Design review of a nanobody against a PemK/MazF family toxin

The surface covered by the nanobody in this work consisted of part of a helix, a short strand and several neighbouring loops, with charged side chains set among nonpolar ones. It belonged to a type II toxin-antitoxin system PemK/MazF family toxin from a Deltaproteobacteria bacterium. Every structure and every effect on binding described here was predicted by computation, not measured.

Target sequence: MPVGVPRRWHVYVVDREPRVGTKPGKQRPCLAIQPVEFGEAGLRSTVVLPTTTRLVRGEAFPLRVRVPAGVCRLAKDSDILIDQILARDNDLFRKDLGILPEGLQQEVRSALTEFLDLA

Starting nanobody (VHH, 116 residues): EVQLQASGGGLVQAGGSLRLSCAASRSIDILRVMGWYRQAPGKQRELVASIYSNGVMDYPDSVKGRFAISRDNAENTVYLQMNSLKPEDTAVYYCNTRDRSQRAFWGQGTQVTVSS

Computed backbone of the complex, before any changes:
Amino acid sequence: MPVGVPRRWHVYVVDREPRVGTKPGKQRPCLAIQPVEFGEAGLRSTVVLPTTTRLVRGEAFPLRVRVPAGVCRLAKDSDILIDQILARDNDLFRKDLGILPEGLQQEVRSALTEFLDLA
Amino acid sequence: EVQLQASGGGLVQAGGSLRLSCAASRSIDILRVMGWYRQAPGKQRELVASIYSNGVMDYPDSVKGRFAISRDNAENTVYLQMNSLKPEDTAVYYCNTRDRSQRAFWGQGTQVTVSS
Repeated sequence: MPVGVPRRWHVYVVDREPRVGTKPGKQRPCLAIQPVEFGEAGLRSTVVLPTTTRLVRGEAFPLRVRVPAGVCRLAKDSDILIDQILARDNDLFRKDLGILPEGLQQEVRSALTEFLDLA
Repeated sequence: EVQLQASGGGLVQAGGSLRLSCAASRSIDILRVMGWYRQAPGKQRELVASIYSNGVMDYPDSVKGRFAISRDNAENTVYLQMNSLKPEDTAVYYCNTRDRSQRAFWGQGTQVTVSS
């Protein structure tokens, strides 16, 4: 089932790139940070932050927000990559893994604000 | 390094209550968030409750209204009060914390078994 218009604060399985010839796309969990209203009004892409299971030691704020295993059906501890803001075609969103808990939403807001100097 | 010790599990009849404790080796004032997760056999681990240093609390719908997380800074301990327990709540419960540098630490699990 297609996921429809991606919703902000949901983590989705997203193809990293469209298929090229017969080469399958590589998938990664990504956090949608774009308000759903833009997609509902016809915008066909959604801004996301990818995740990684390749964790770092030491200080990571504001570049990373740790998401423990068990949040949004993630099997392993993961980091949301704050500095890797990407737009992806809505057709690349495969599966909704669930909404990020409110506390983690606030952490992501704070990290983006700090990294991008928005406040 | 933070060491976490979970306790309070056991066997309880459906509809009963249990209180889990998670004692931290460091002051919980310096930790960003403490939380409880559970894992039933053959299932993925899932968040059950979390509490941030600023008081924000998160619960999934499956336990909201039945479970309550709280903390006692003087005892460096976080509690999970579990009421109206159902057989579906049977799992190993783990506590977890993240420090302000986003390092994550997991405690050992405590078994909760709810008989019908």

Residues were numbered sequentially along each chain, without an antibody numbering scheme. Each mutant was made from the working design, meaning the best nanobody so far, and compared with it. The starting sequence could not be placed reliably on the target, so its contacts were unknown.

The first mutant carried D58E, which lengthened an acidic side chain in the binder's CDR2 by one carbon. It was a poorer predicted binder than the start and was dropped. Its placement was also uncertain, leaving no contacts to explain the difference.

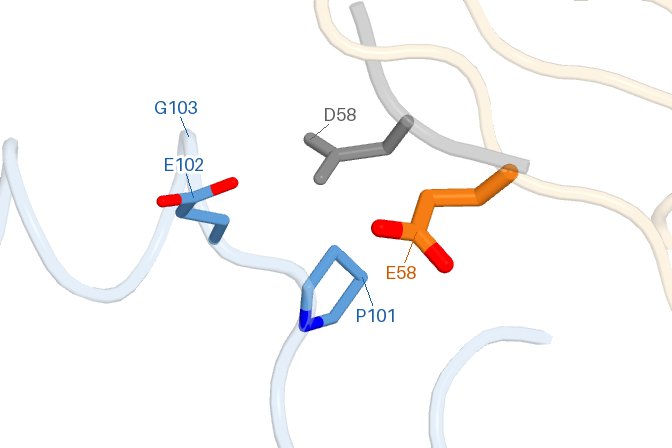
D58E near target P101, E102 and G103, with the old side chain in gray, the new one in orange and target residues in blue. In every panel, a dashed line is a polar contact in that particular model; the description keeps to bonds found in a majority of the models.

D58S removed the charge at the same position, while N96G removed a side chain in CDR3. The pair was predicted to be deleterious. No dependable binding arrangement emerged, and the effects of the two substitutions could not be separated.

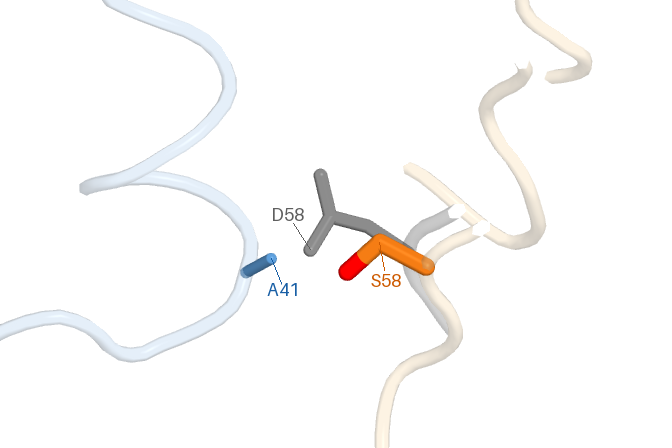
D58S with target A41, the old binder overlaid on the new pose.

I30S put a small polar residue in place of a hydrophobic one in CDR1, and Q102N shortened an amide side chain in CDR3. By the model, this mutant was less likely to bind. Its position on the target remained unresolved, so there was no structural explanation, and the starting sequence stayed as the working design.

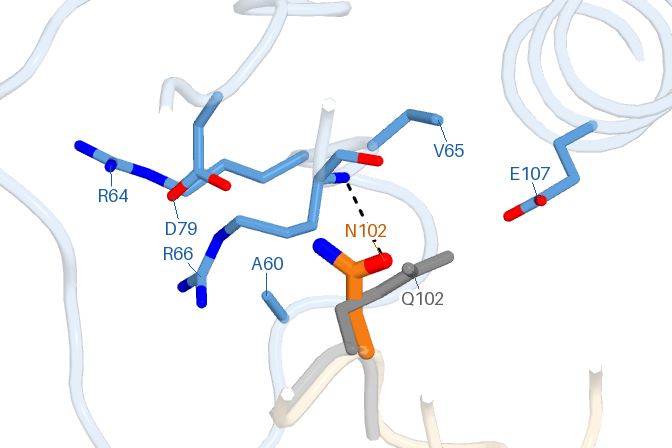
Q102N with target A60, R64, V65, R66, D79 and E107.

V56I in CDR2 and A104L in CDR3 each enlarged a nonpolar side chain whose contacts were unknown. The modelled interaction got stronger, and both were carried forward. The nanobody now took up a well-defined position, with its L104 resting against target R66, P68 and D77 and its I56 grazing target G103 and Q106. The leucine plausibly covered the proline ring and nearby side-chain carbons better than alanine could, although this mutant isolated neither substitution.

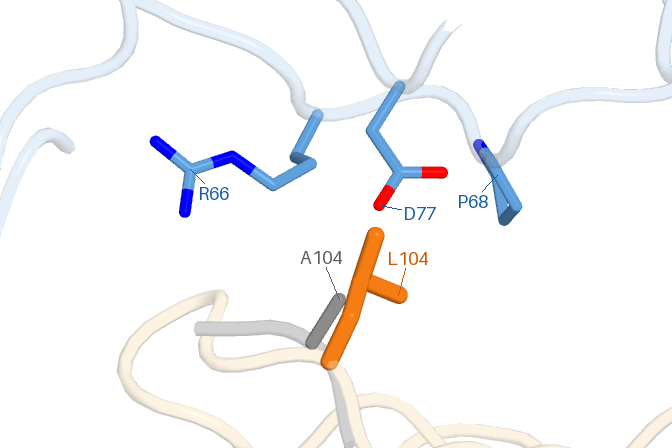
A104L with target R66, P68 and D77.

Y52L was combined with L104V. In CDR2, binder Y52 had lain against target G103 and E107, hydrogen bonding to E107 and to the backbone of target L104; the binder's own L104 had covered the patch around target P68. The mutant was a far poorer predicted binder and no longer had a reliable placement. Loss of the tyrosine's ring and hydroxyl, the shorter reach of valine, or both could have been responsible.

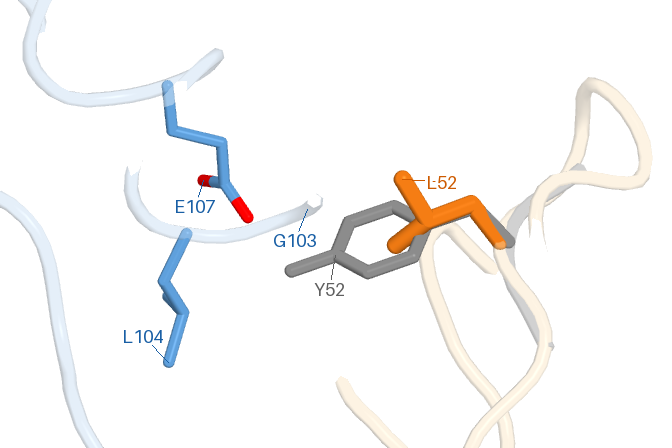
Y52L overlaid on the earlier design's pose, with target G103, L104 and E107.

Y52N changed only that tyrosine, with its packing and hydrogen bonds along the target helix. The modelled interaction became much weaker, and the binding arrangement was again uncertain. Asparagine can form hydrogen bonds, but it probably lacked the reach and broad flat surface needed here.

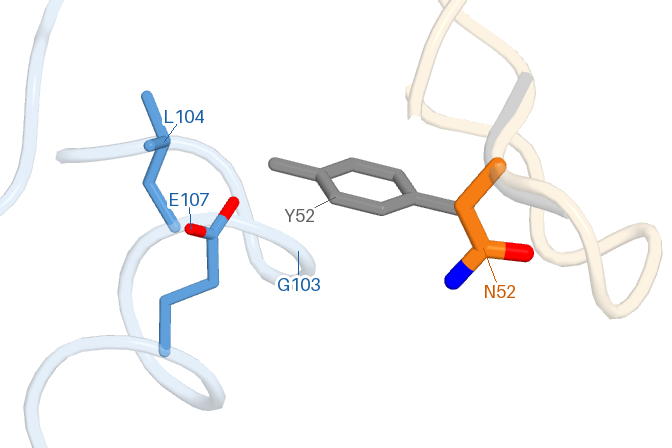
Y52N overlaid on the earlier design's pose, with target G103, L104 and E107.

Y52T replaced the same tyrosine, this time alongside R98P in CDR3. Binder R98 had leaned on target R66, hydrogen bonded to its backbone and formed a salt bridge with target E107. Together the substitutions were predicted to be strongly deleterious, and the model could not settle on a complex. Threonine is much shorter than tyrosine, and proline offers neither a charge nor a hydrogen-bond donor, so either might have undone the interface.

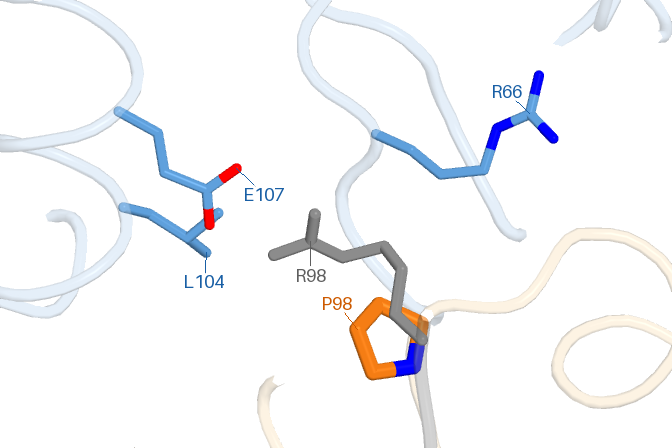
R98P overlaid on the earlier design's pose, with target R66, L104 and E107.

R98K exchanged the arginine spanning target R66 and E107 for another basic residue. This mutant was more likely to bind, by the model, and became the working design. Lysine kept the packing, backbone hydrogen bond and salt bridge. Elsewhere, binder R32 gained contact with target E107, binder I56 with target E102, and binder Q102 with target V65, though Q102 lost a hydrogen bond to the backbone of target R64. The slimmer charged group may have let its neighbours sit closer to the target.

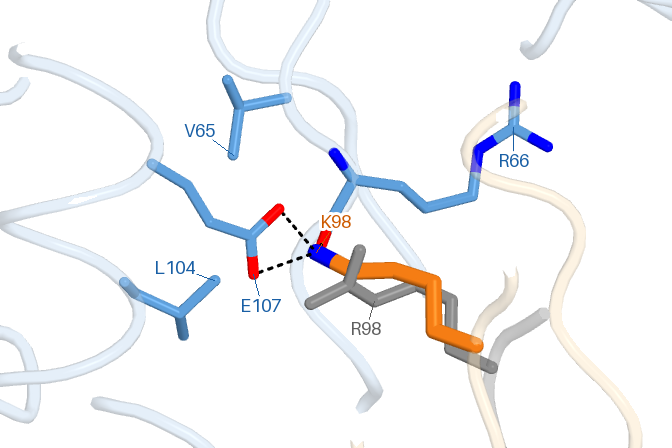
R98K with target V65, R66, L104 and E107.

S50Y placed a large aromatic ring at a CDR2 position where serine had made no consistent target contact. The result was a much poorer predicted binder. The tyrosine reached target L104 and binder N96 met target P68, but hydrogen bonds were lost from binder D58 to the target G103 backbone and from binder W106 to target D77. The added bulk seemed to gain contact by displacing more useful interactions.

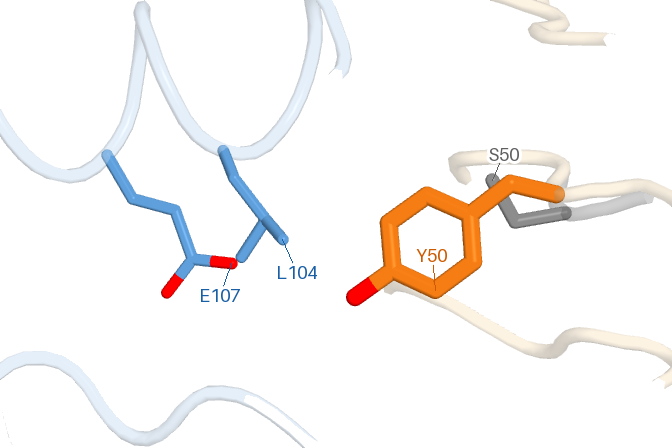
S50Y with target L104 and E107.

I56K and L104S made two hydrophobic binder positions polar. The isoleucine had touched target E102 and Q106, and the leucine target R66, P68 and D77. The model rated this mutant far less likely to bind and gave it no trustworthy placement. Serine would have left the proline patch largely uncovered, a plausible cause, but the lysine could also have contributed.

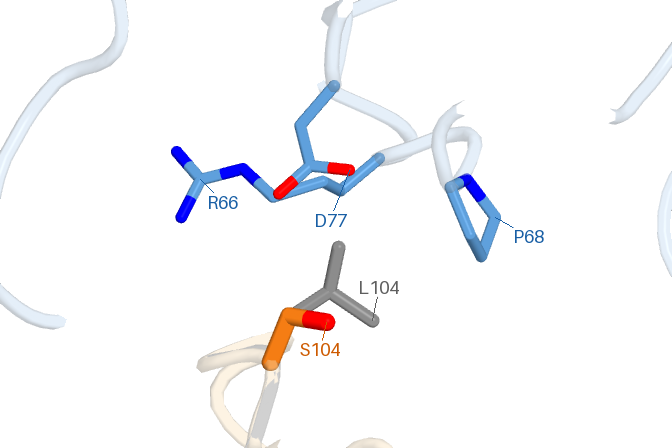
L104S overlaid on the earlier design's pose, with target R66, P68 and D77.

Q102R altered a CDR3 glutamine that had nestled against target A60, V65 and R66, with hydrogen bonds to the R66 backbone and to target E107. The modelled interaction got weaker. Arginine lay against target E59 and F61 instead, and both it and binder K98 formed salt bridges with E59. Meanwhile binder R103 approached the like-charged target R57, binder R32 lost its packing against target E107, and binder Y52 lost its bond to the target L104 backbone. The new charge pairs apparently did not repay these disruptions.

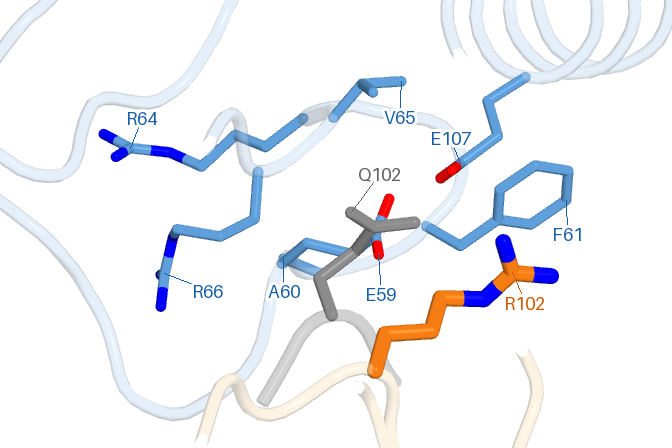
Q102R with target E59, A60, F61, R64, V65, R66 and E107.

D58G removed an aspartate that had sat against target P101 and E102 and hydrogen bonded to the backbone of target E102 and G103, despite the nearby negative charge of E102. The substitution was predicted to be highly deleterious. Glycine made no lasting contact, binder I56 parted from target E102, and binder W106 lost its bond to target D77. Aspartate is well suited to capping the exposed backbone amides at the start of a helix, and that role probably outweighed the charge repulsion.

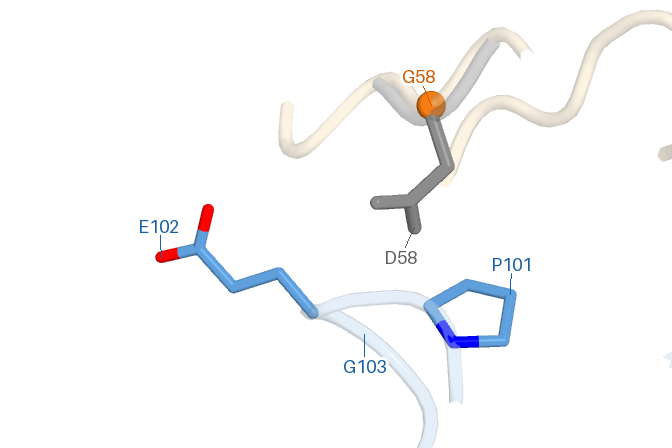
D58G with target P101, E102 and G103.

I28L swapped isomeric side chains at a CDR1 position with no persistent target contact. The mutant was much less likely to bind, by the model. Leucine also stayed clear of the target, yet packing was lost between binder R32 and target E107 and between binder I56 and target E102. A change in loop shape was possible, but the contacts did not explain so large an effect.

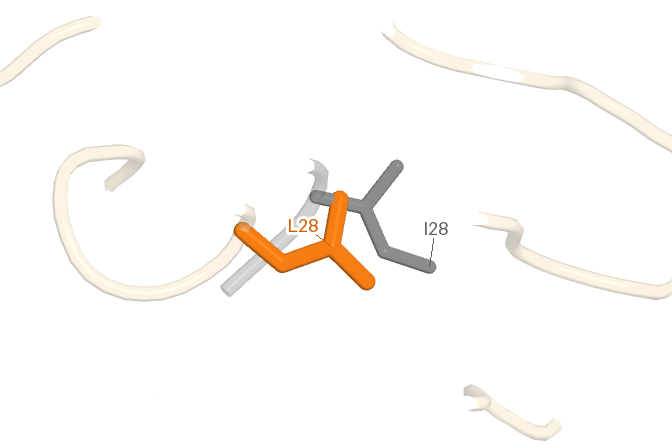
I28L, with no target residue close enough to be drawn.

L104F put an aromatic ring in place of the binder leucine lying over target R66, P68 and D77. The modelled interaction weakened sharply, and the nanobody's placement became unreliable. Hydrophobic character alone appeared insufficient, perhaps because the larger, rigid ring did not fit where leucine had.

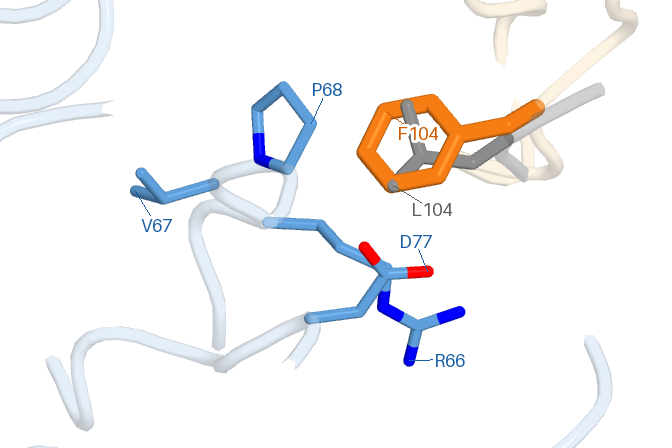
L104F with target R66, V67, P68 and D77.

R100F replaced a CDR3 arginine that had only brushed target F61. This gave a far poorer predicted binder, with no well-defined complex. Such a marginal contact did not account for the loss; an effect on the conformation of CDR3 was one possibility.

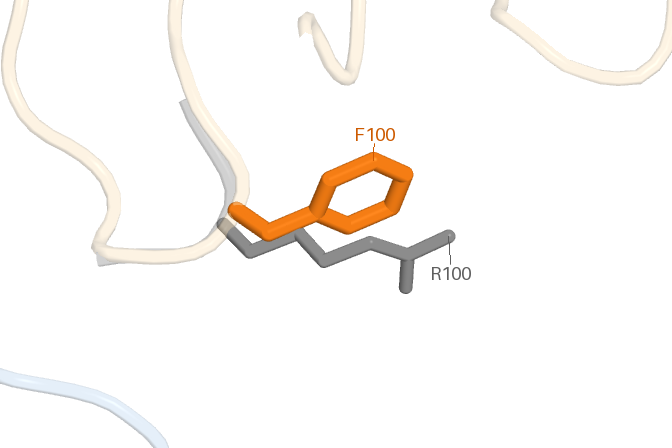
R100F overlaid on the earlier design's pose, with no target residue close enough to be drawn.

R32I took the charge off a CDR1 residue that had rested against target E107 and formed a salt bridge with it. The substitution was predicted to be beneficial and joined the working design. Isoleucine kept the packing without the salt bridge. Since binder Y52, K98 and Q102 already gave target E107 polar partners, the arginine's charge may have been dispensable, and a less flexible side chain may have cost less to hold in place.

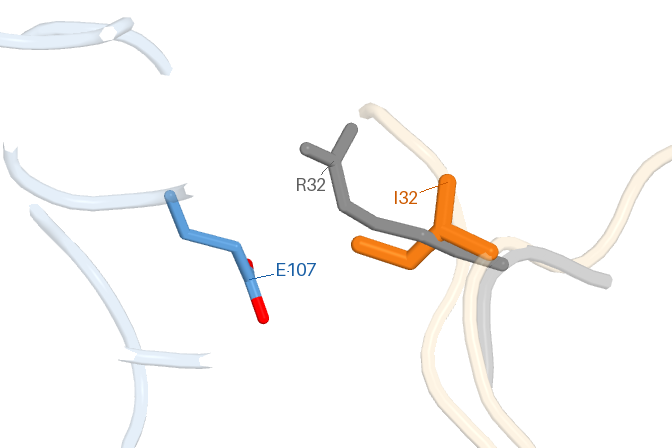
R32I with target E107.

S50Y was then made in the design carrying I32, where the serine still had no regular contact with the target. Once more the modelled interaction got much weaker. This time tyrosine only skimmed target P68, and binder Q102 traded contact with target F61 for A60. Binder L47 lost its backbone hydrogen bond to target G70, and binder W106 again lost its bond to target D77. In both backgrounds, bulk here seemed to disturb how the framework met the target.

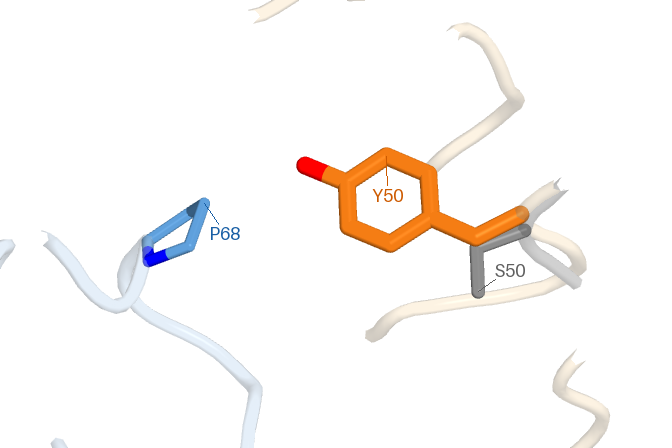
S50Y with target P68.

I56G removed a CDR2 side chain that had lain along target E102, G103 and Q106. The change was predicted to be about neutral, and the working design kept isoleucine. Glycine had no sustained target contact, suggesting that the isoleucine's packing added little. That hinted that A104L had mattered more than V56I in their shared mutant, although the background had since changed.

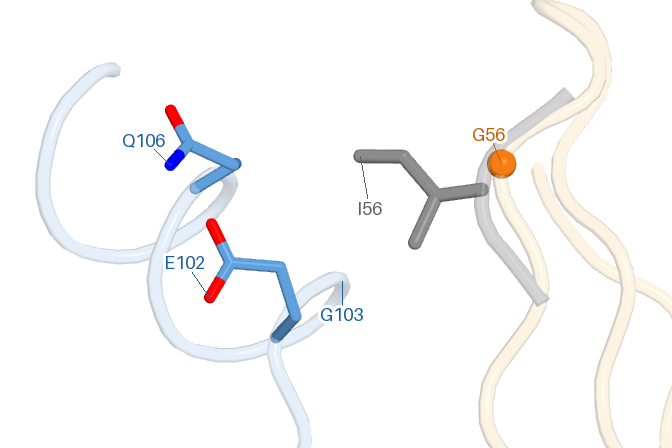
I56G with target E102, G103 and Q106.

The best design overall carried R32I, V56I, R98K and A104L. It was a far better predicted binder than the start, with a confidently modelled interface.

Final nanobody: EVQLQASGGGLVQAGGSLRLSCAASRSIDILIVMGWYRQAPGKQRELVASIYSNGIMDYPDSVKGRFAISRDNAENTVYLQMNSLKPEDTAVYYCNTKDRSQRLFWGQGTQVTVSS

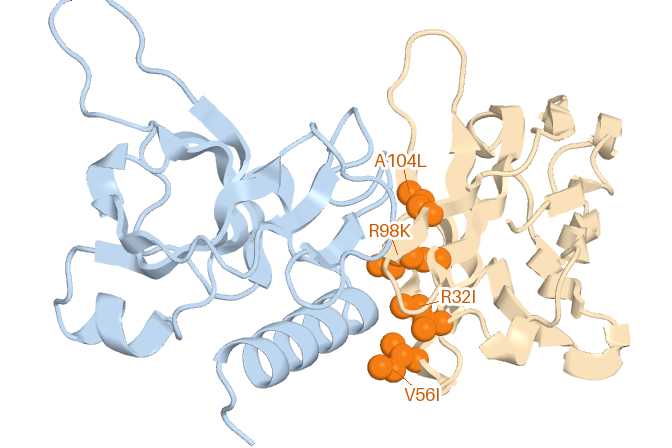
The whole final complex, with the target in pale blue, the binder in pale orange and side chains that differ from the start as orange spheres.

Taken together, the predictions favoured a binder that engaged both the target helix and the strand and loop around target R66 and P68. On the helix, they favoured tyrosine at binder position 52, for packing and hydrogen bonding, and aspartate at 58, facing the backbone of target E102 and G103. Between target R66 and E107, they preferred lysine at binder position 98 and glutamine at 102, each over arginine, with isoleucine at 32 beside E107. Over target P68, the preferred residue was a medium-sized aliphatic one, leucine at binder position 104.

The binder's framework also took part, though it was never varied: Y37 against target P68, G70 and V71, Q44 bonded to the target R73 backbone, L47 at target G70 and P101, and W106 at target P68 and D77. Binder position 56 tolerated the loss of its side chain. The predictions argued against bulk at binder position 50, smaller residues at 52, glycine at 58, phenylalanine at 104, and trading backbone hydrogen bonds for new salt bridges. They also favoured keeping binder I28 and R100, where little or no direct contact did not make a substitution safe.